# Nanobody substitutions against a DUF465 domain-containing protein

The target was a DUF465 domain-containing protein from a Gammaproteobacteria bacterium.

Target sequence: MFESDHSVVQRLLDSNDEFRRLYEKHSELNSRVDQANAGLLVMDDTELENIKKQKLHLRDQMYRIIHSQRSVATSTA

Starting nanobody, numbered sequentially rather than by an antibody scheme: EVQLLESGGGLVQPGGSLRLSCAASGRTSSILSMAWFRQAPGKERELVSEILTILPPRYADSVKGRFTISRDNSKNTLYLQMNSLKPEDTAVYYCNAKVSLGGRMVDYWGQGTLVTVSS

Predicted complex (target, then binder):
Amino acid sequence: MFESDHSVVQRLLDSNDEFRRLYEKHSELNSRVDQANAGLLVMDDTELENIKKQKLHLRDQMYRIIHSQRSVATSTA
Amino acid sequence: EVQLLESGGGLVQPGGSLRLSCAASGRTSSILSMAWFRQAPGKERELVSEILTILPPRYADSVKGRFTISRDNSKNTLYLQMNSLKPEDTAVYYCNAKVSLGGRMVDYWGQGTLVTVSS
């Protein structure tokens, strides 16, 4: 039985300060992009593009951490 | 501080559909994940569906293919579309939000909305 990615994320949010910080930043940027796309926040095109790139970078960092935890969980089966 | 208010519950016949809503208010920018749980009388509260910003939604096996979770961040509202309802789905449905407060993870819960599936 393999631990789901969702369970890994919830555990990391509770116990890993670095992961939680990355997740919080990603969530903040996601909200700003959503507000800009909805017309609720004024933002120039360059700033919006930079935020979208930063979101992708943060997601990739978090995916690497998630995958390392899944590898550890599998090895202890 | 986050407040969660569920709505959309009611009485429906088997095979019917309902859409639940959960309106979030307060410091909603601190919400890191949202979920629906349910609790039938005499049973433990169980996860129905969970949504995170970096992963696809998760569903309990008993509701896969019938329920769809979604979130509208511009409205700070979480939804649960429930199709093909069964008597076994009868429960109080609770909205949950996990919030980061000063490096601590805190759960906030709504008051619940009753769903009854009965002919």
């Amino acid at each position: 039985m393999f631990e789901s990615d969702h369970s890994v994320v919830q555990r990391l949010l509770d116990s890993n300060d670095e992961f939680r910080r990355l997740y919080e930043k990603h969530s903040e940027l996601n909200s700003r992009v959503d507000q800009a796309n909805a017309g609720l926040l004024v933002m120039d095109d360059t700033e919006l593009e930079n935020i979208k790139k930063q979101k992708l970078h943060l997601r990739d960092q978090m995916y690497r951490i998630i995958h390392s935890q899944r590898s550890v969980a599998t090895s202890t089966a | 501080e986050v407040q969660l208010l569920e709505s959309g519950g009611g009485l429906v016949q088997p095979g019917g559909s309902l859409r639940l809503s959960c309106a979030a208010s307060g410091r909603t920018s601190s919400i890191l994940s949202m979920a629906w749980f349910r609790q039938a009388p005499g049973k433990e509260r169980e996860l129905v569906s969970e949504i995170l910003t970096i992963l696809p939604p998760r569903y309990a096996d008993s509701v896969k293919g019938r329920f769809t979770i979604s979130r509208d961040n511009s409205k700070n509202t979480l939804y649960l579309q429930m199709n093909s309802l069964k008597p076994e789905d009868t429960a109080v449905y609770y909205c949950n939000a996990k919030v980061s407060l000063g490096g601590r993870m805190v759960d906030y819960w709504g008051q619940g909305t009753l769903v009854t599936v009965s002919s």

All structures and binding outcomes here were predicted by computation, and none was measured in an experiment.

## Round 1

Changing the nanobody's leucine 32 to glutamine (CDR1) and serine 100 to proline (CDR3) was predicted to impair binding severely relative to the starting design, which remained the reference.

Leu32 had rested against target Tyr23 and Glu24, with a backbone hydrogen bond to Tyr23, while Ser100 had hydrogen-bonded to Glu24. Glutamine is more polar than leucine, and proline has no hydroxyl and constrains the backbone. Either could have unsettled this patch, but the variant could not be placed reliably on the target.

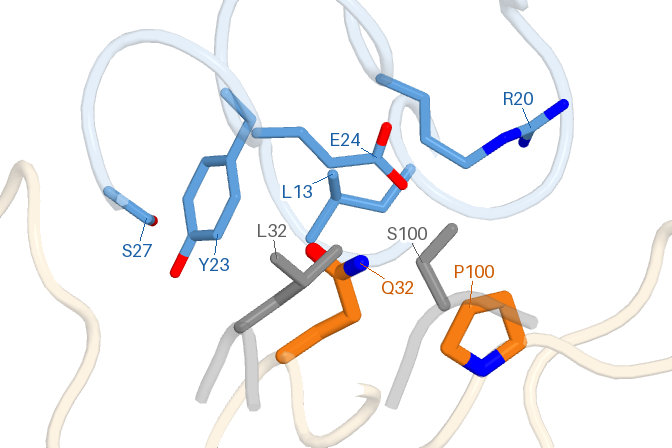
Leucine 32 to glutamine and serine 100 to proline near target Arg20, Tyr23 and Glu24, with old side chains gray, new ones orange and target residues blue. Throughout, dashed lines are the polar contacts of just the one model drawn; only those that persist from model to model count as bonds in the text.

## Round 2

With leucine 55 to valine (CDR2) and lysine 98 to isoleucine (CDR3), predicted affinity was far lower, and neither substitution was kept.

Binder Leu55 had covered Asp5, His6 and Val9 in a helix near the target's N-terminus, and Lys98 had lain against target Gln10. Valine has less reach than leucine, and isoleucine puts hydrocarbon beside a polar amide. No dependable pose emerged to show which mattered.

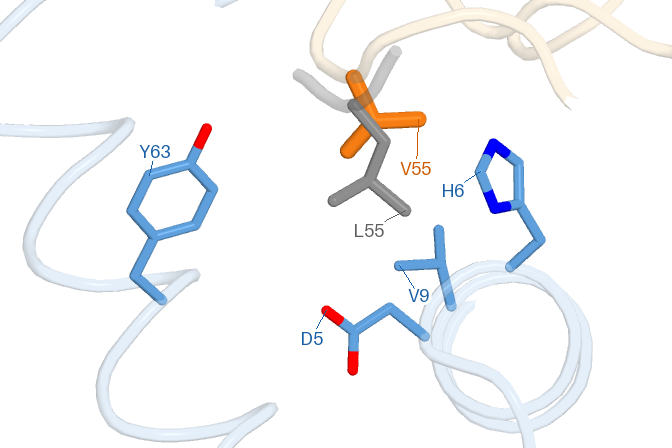
Leucine 55 to valine, overlaid on the reference pose near target Asp5, His6 and Val9.

## Round 3

A variant carrying leucine 55 to isoleucine and proline 57 to leucine, both in CDR2, scored far below the reference and was dropped.

Its binding arrangement was uncertain. Isoleucine matches leucine in size but branches nearer the backbone, which may have fitted poorly against target Asp5, His6 and Val9. Binder Pro57 had only grazed target His6, although its rigid ring may have helped shape the loop.

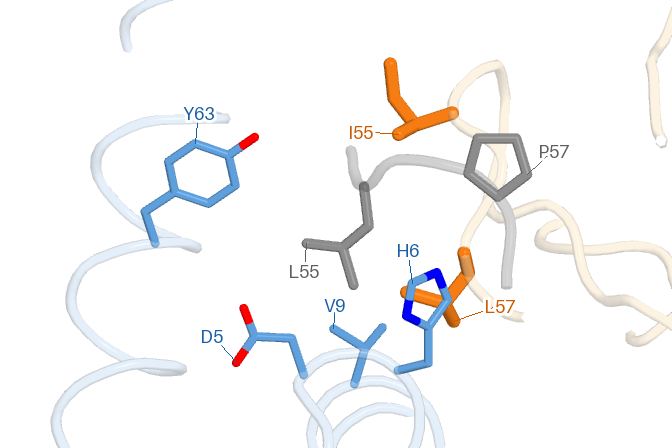
Leucine 55 to isoleucine and proline 57 to leucine, overlaid on the reference pose near target Asp5, His6 and Val9.

## Round 4

Isoleucine 54 to valine (CDR2), together with glycine 103 to arginine (CDR3), gave a design predicted to bind more weakly. The reference stood.

Binder Ile54 had nestled among target Tyr23, His26, Arg59 and Met62, its backbone hydrogen-bonded to Tyr63. Valine, one carbon smaller, kept only Tyr23 and Met62. Gly103 had made a backbone hydrogen bond to target Arg20, which the new, like-charged arginine merely brushed. Binder Ser100 also lost its packing on target Glu24, so the cost may have been shared between both loops.

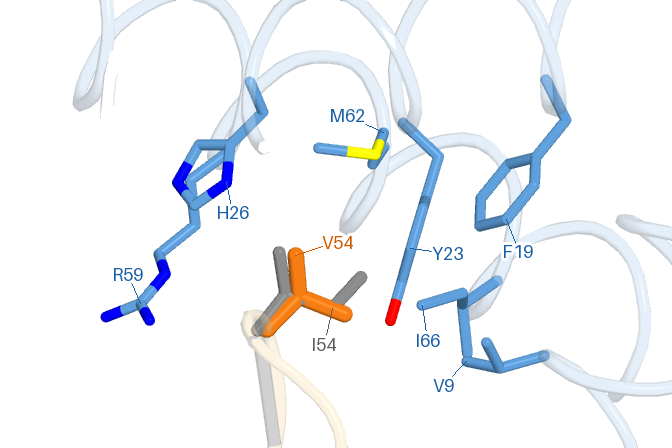
Isoleucine 54 to valine among target Tyr23, His26, Arg59 and Met62.

## Round 5

The pairing of leucine 32 to isoleucine and leucine 55 to arginine was predicted to bind much worse and was discarded.

The model found no convincing pose. Arginine might seem a partner for target Asp5, but it also placed a bulky charged group where leucine had covered His6 and Val9. Reshaping the side chain beside target Tyr23 could have contributed too.

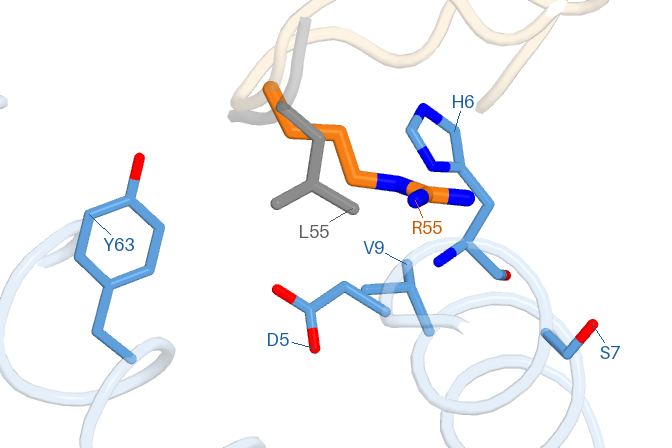
Leucine 55 to arginine, overlaid on the reference pose near target Asp5, His6 and Val9.

## Round 6

Substituting serine 33 to threonine (CDR1) and arginine 58 to lysine (CDR2) was predicted to improve binding, and this variant became the reference.

Binder Ser33 had hydrogen-bonded to target Gln10, whereas threonine only skimmed Gln10, Leu13 and Tyr23. Lys58 lay against target His6, as arginine had. The visible gain came elsewhere, in a hydrogen bond from binder Thr53 to target His26. The loops may have settled more favorably, but the contacts at the substituted positions did not explain the result.

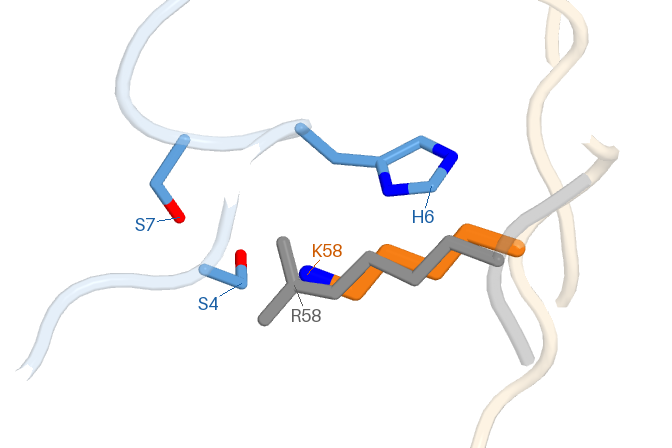
Arginine 58 to lysine beside target Ser4, His6 and Ser7.

## Round 7

For leucine 55 to threonine plus lysine 98 to asparagine, predicted affinity was much lower, so the reference was unchanged.

Both replacements were shorter and polar, and might have fallen short of target Val9 and Gln10, respectively. With no trustworthy pose, this remained conjecture. Each variant lacking binder Leu55 had fared badly, though always with a second substitution present.

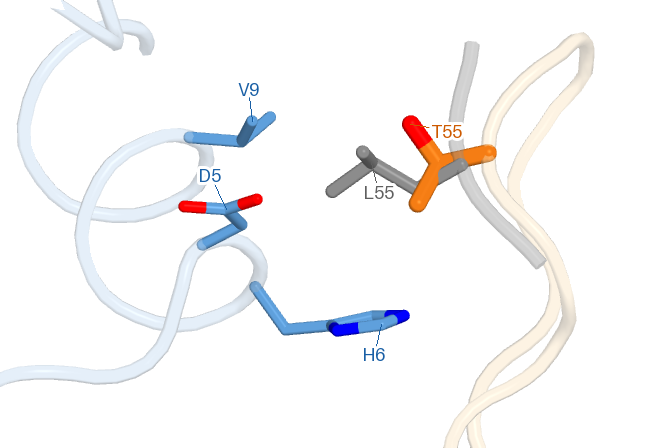
Leucine 55 to threonine, overlaid on the reference pose near target Asp5, His6 and Val9.

## Round 8

Returning threonine 33 to serine while changing isoleucine 54 to phenylalanine produced a design that scored below the reference and was set aside.

Binder Ser33 regained its hydrogen bond to target Gln10. Phe54 kept target Tyr23, Arg59 and Met62 and added packing on Val9, Tyr63 and Ile66, but lost His26. Binder Thr53 gained packing on target Tyr23, His26 and Ser27, while binder Glu50 lost its packing on His6 and Leu55 its contact with Val9. The ring may have crowded its neighbors, or undoing Thr33 may have been costly. Broader contact did not ensure a better prediction.

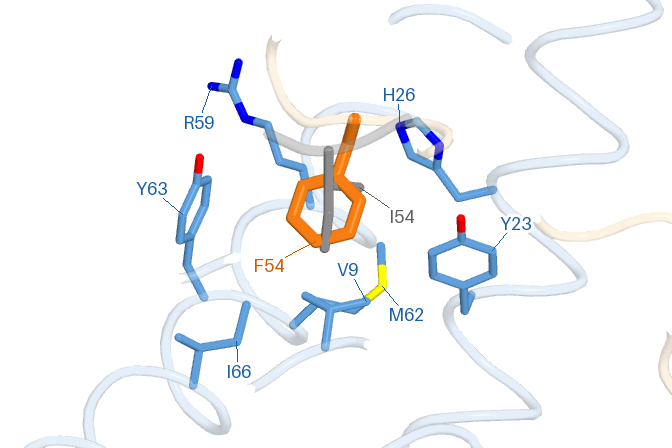
Isoleucine 54 to phenylalanine among target Val9, Tyr23, Met62, Tyr63 and Ile66.

## Round 9

Lysine 58 to asparagine and methionine 105 to arginine (CDR3) left predicted binding about the same, and the reference was retained.

Binder Asn58 still lay against target His6. Arg105 preserved methionine's packing on target Leu13, added hydrogen bonds to the side chain and backbone of Gln10, and formed a salt bridge with Asp14. Binder Thr53 also gained packing on target Tyr23. The cost of stripping water from charged groups, or the change at position 58, may have offset these additions.

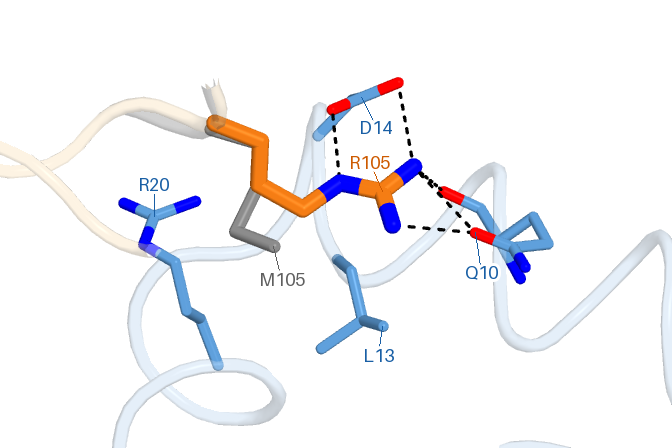
Methionine 105 to arginine near target Gln10, Leu13, Asp14 and Arg20.

## Round 10

Combining leucine 32 to isoleucine with glycine 103 to arginine was predicted to impair binding. Neither was carried forward.

Binder Ile32 kept the packing and backbone hydrogen bond at target Tyr23 but exchanged Glu24 for Leu13. Arg103 again gave up the backbone hydrogen bond to target Arg20, making only glancing contact with it and Asp17. Binder Met105 lost its packing on Leu13. The echo of round 4 suggested that glycine's small size and flexibility suited this spot, though neither round isolated it.

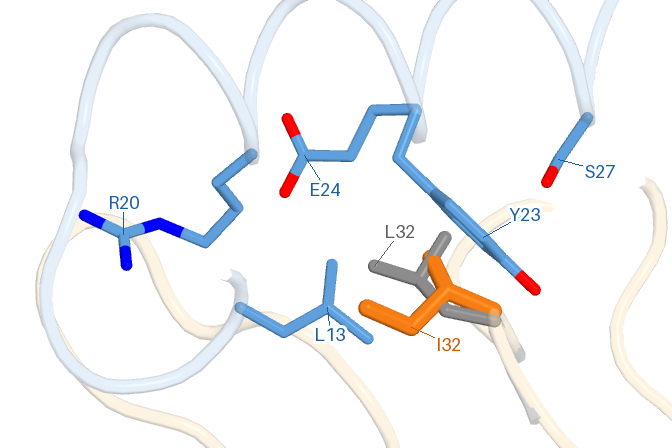
Leucine 32 to isoleucine near target Leu13, Tyr23 and Glu24.

## Round 11

With threonine 53 to aspartate (CDR2) and serine 100 to tyrosine, the nanobody was predicted to bind far more weakly, and the reference stayed.

The pose shifted. Binder Asp53 hydrogen-bonded to target Asn30 instead of Tyr23 and His26, and Tyr100 leaned on Leu13 instead of bonding to Glu24. Binder Met105 picked up target Gln10, but Glu50 lost its hydrogen bond there, and Leu32 lost both its bond to Tyr23 and its packing on Glu24. The small hydroxyl side chains had plausibly helped hold the nanobody in register.

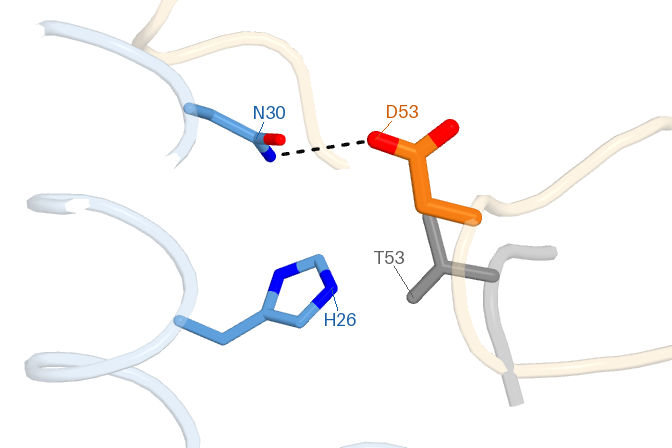
Threonine 53 to aspartate near target His26 and Asn30, with the earlier binder overlaid on the new pose.

## Round 12

Predicted affinity was lower after glutamate 50 to histidine and lysine 58 to histidine, both in CDR2, so these were not kept.

Binder His50 still hydrogen-bonded to target Gln10 and now packed against it, but no longer against His6. His58 maintained contact with target His6. Binder Thr53 gained packing and a hydrogen bond at target Tyr23, while Leu55 lost Val9. These mixed changes gave no clear cause, although a rigid, mostly neutral ring may be a poorer partner for Gln10 than a carboxylate.

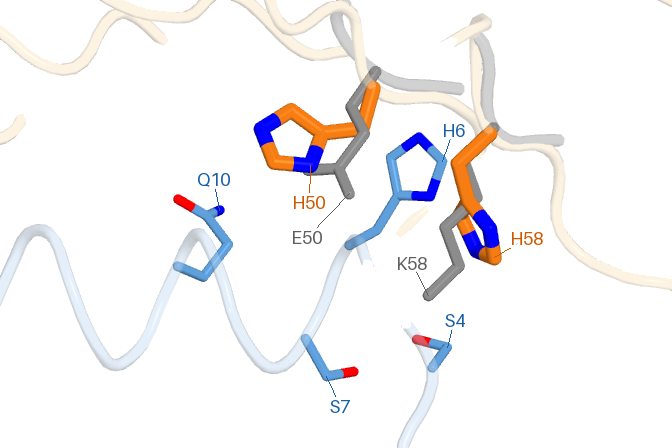
Glutamate 50 to histidine and lysine 58 to histidine near target Ser4, His6, Ser7 and Gln10.

## Round 13

Leucine 52 to methionine (CDR2) and lysine 98 to arginine yielded a variant predicted to bind more tightly, which took over as the reference.

Binder Met52 retained target His6 and Val9 and extended to Gln10. Where lysine had simply rested against Gln10, Arg98 hydrogen-bonded to it and formed a salt bridge with target Asp14, as arginine's broad guanidinium group allows. Binder Thr33 also gained a hydrogen bond to Gln10, while Glu50 lost its packing on His6. The fuller engagement of Gln10 and Asp14 probably helped, but the credit belonged to the pair.

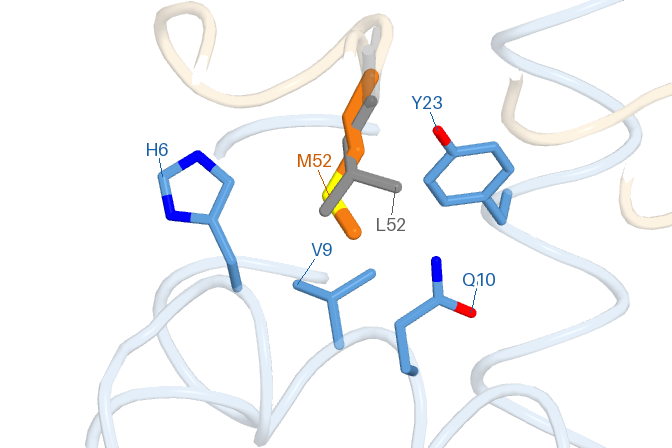
Leucine 52 to methionine near target His6, Val9, Gln10 and Tyr23.

## Round 14

A design with isoleucine 54 to serine and proline 57 to isoleucine scored far below the new reference and was abandoned.

No reliable complex was obtained. Small, polar serine would probably have left a gap among target Tyr23, His26, Arg59 and Met62, and removing the binder's proline may have loosened CDR2.

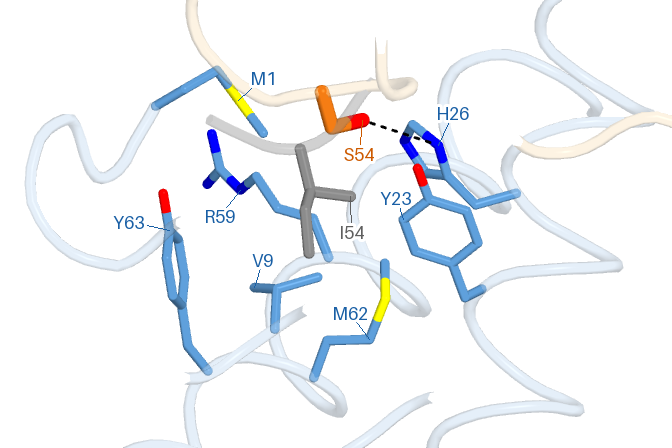
Isoleucine 54 to serine near target Tyr23, His26, Arg59, Met62 and Tyr63.

## Round 15

Proline 57 to threonine, alongside arginine 98 to glycine, was predicted to impair binding greatly. The reference held.

Glycine has no side chain with which to replace arginine's links to target Gln10 and Asp14, and binder Pro57 was again missing despite its possible structural role. The pose was too uncertain to separate these effects.

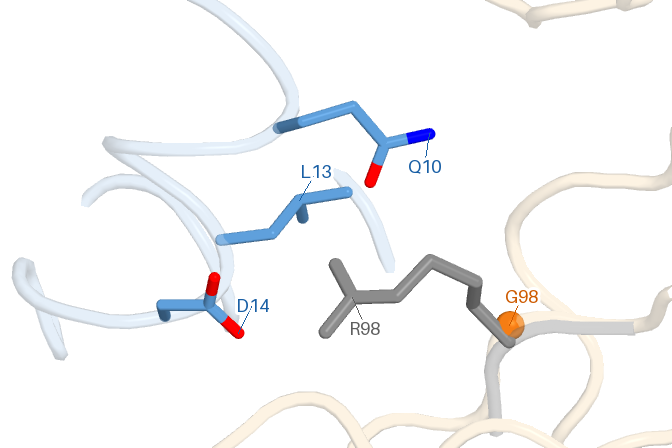
Arginine 98 to glycine, overlaid on the reference pose near target Gln10, Leu13 and Asp14.

## Round 16

The variant with isoleucine 54 to valine and methionine 105 to leucine was predicted to bind much worse and was not adopted.

Binder Val54 kept its backbone hydrogen bond to target Tyr63 and packed on Val9, Tyr23, Met62 and Tyr63, but again lost His26 and Arg59. Leu105 kept target Leu13 and Arg20 and added Asp14, and binder Arg98 gained a hydrogen bond to the backbone of Gln10. Valine may have underfilled its site, yet the contacts hardly accounted for so large a drop.

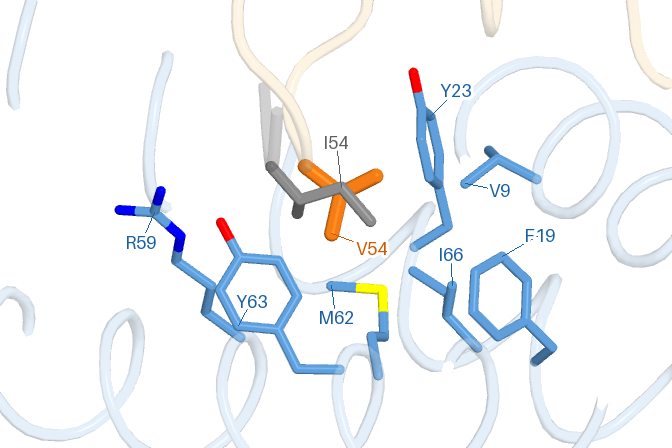
Isoleucine 54 to valine among target Val9, Tyr23, Arg59, Met62 and Tyr63.

## What the predictions favored

The best design came from round 13 and carried serine 33 to threonine, leucine 52 to methionine, arginine 58 to lysine and lysine 98 to arginine. It was predicted to bind far better than the starting nanobody, with moderate confidence in the modelled interface.

Final sequence: EVQLLESGGGLVQPGGSLRLSCAASGRTSSILTMAWFRQAPGKERELVSEIMTILPPKYADSVKGRFTISRDNSKNTLYLQMNSLKPEDTAVYYCNARVSLGGRMVDYWGQGTLVTVSS

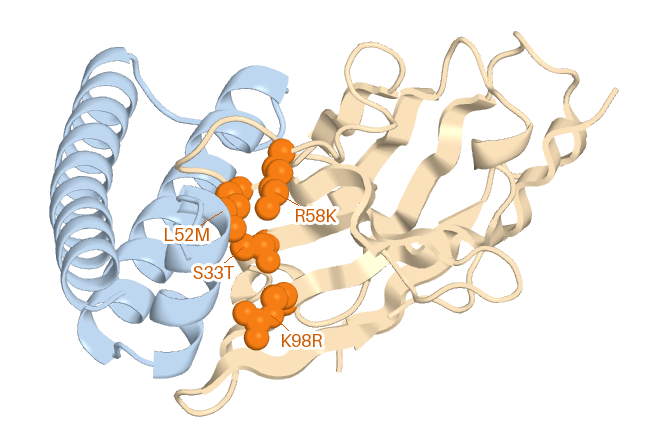
The whole final complex, with the target pale blue, the nanobody pale orange and side chains that differ from the start shown as orange spheres.

Because substitutions always came in pairs, preferences at single positions remained inferences. The predictions favored hydrophobic CDR2 side chains of suitable shape: binder Ile54 among target Tyr23, His26, Arg59 and Met62, Leu55 against Asp5 and His6, and Met52 across His6, Val9 and Gln10. Binder Leu32 covered target Tyr23 and Glu24, and Met105 covered Leu13 and Arg20.

They also favored polar partners for target Gln10, supplied by binder Thr33, Glu50 and Arg98, with the arginine reaching Asp14. Small residues suited binder positions 53, 100 and 103, with threonine bonding to target Tyr23 and His26, serine to Glu24, and the glycine backbone to Arg20. Framework Asn73, never varied, hydrogen-bonded to target Asp34. Binder positions 58 and 105 showed some latitude, accepting asparagine and arginine together.

The predictions argued against replacing binder Leu55 or Pro57, resizing Ile54, shortening the basic side chain at 98, or putting bulky or charged residues at 53, 100 and 103. Above all, they favored modest changes that preserved the fit around target His6 and Tyr23 while engaging Gln10 more fully.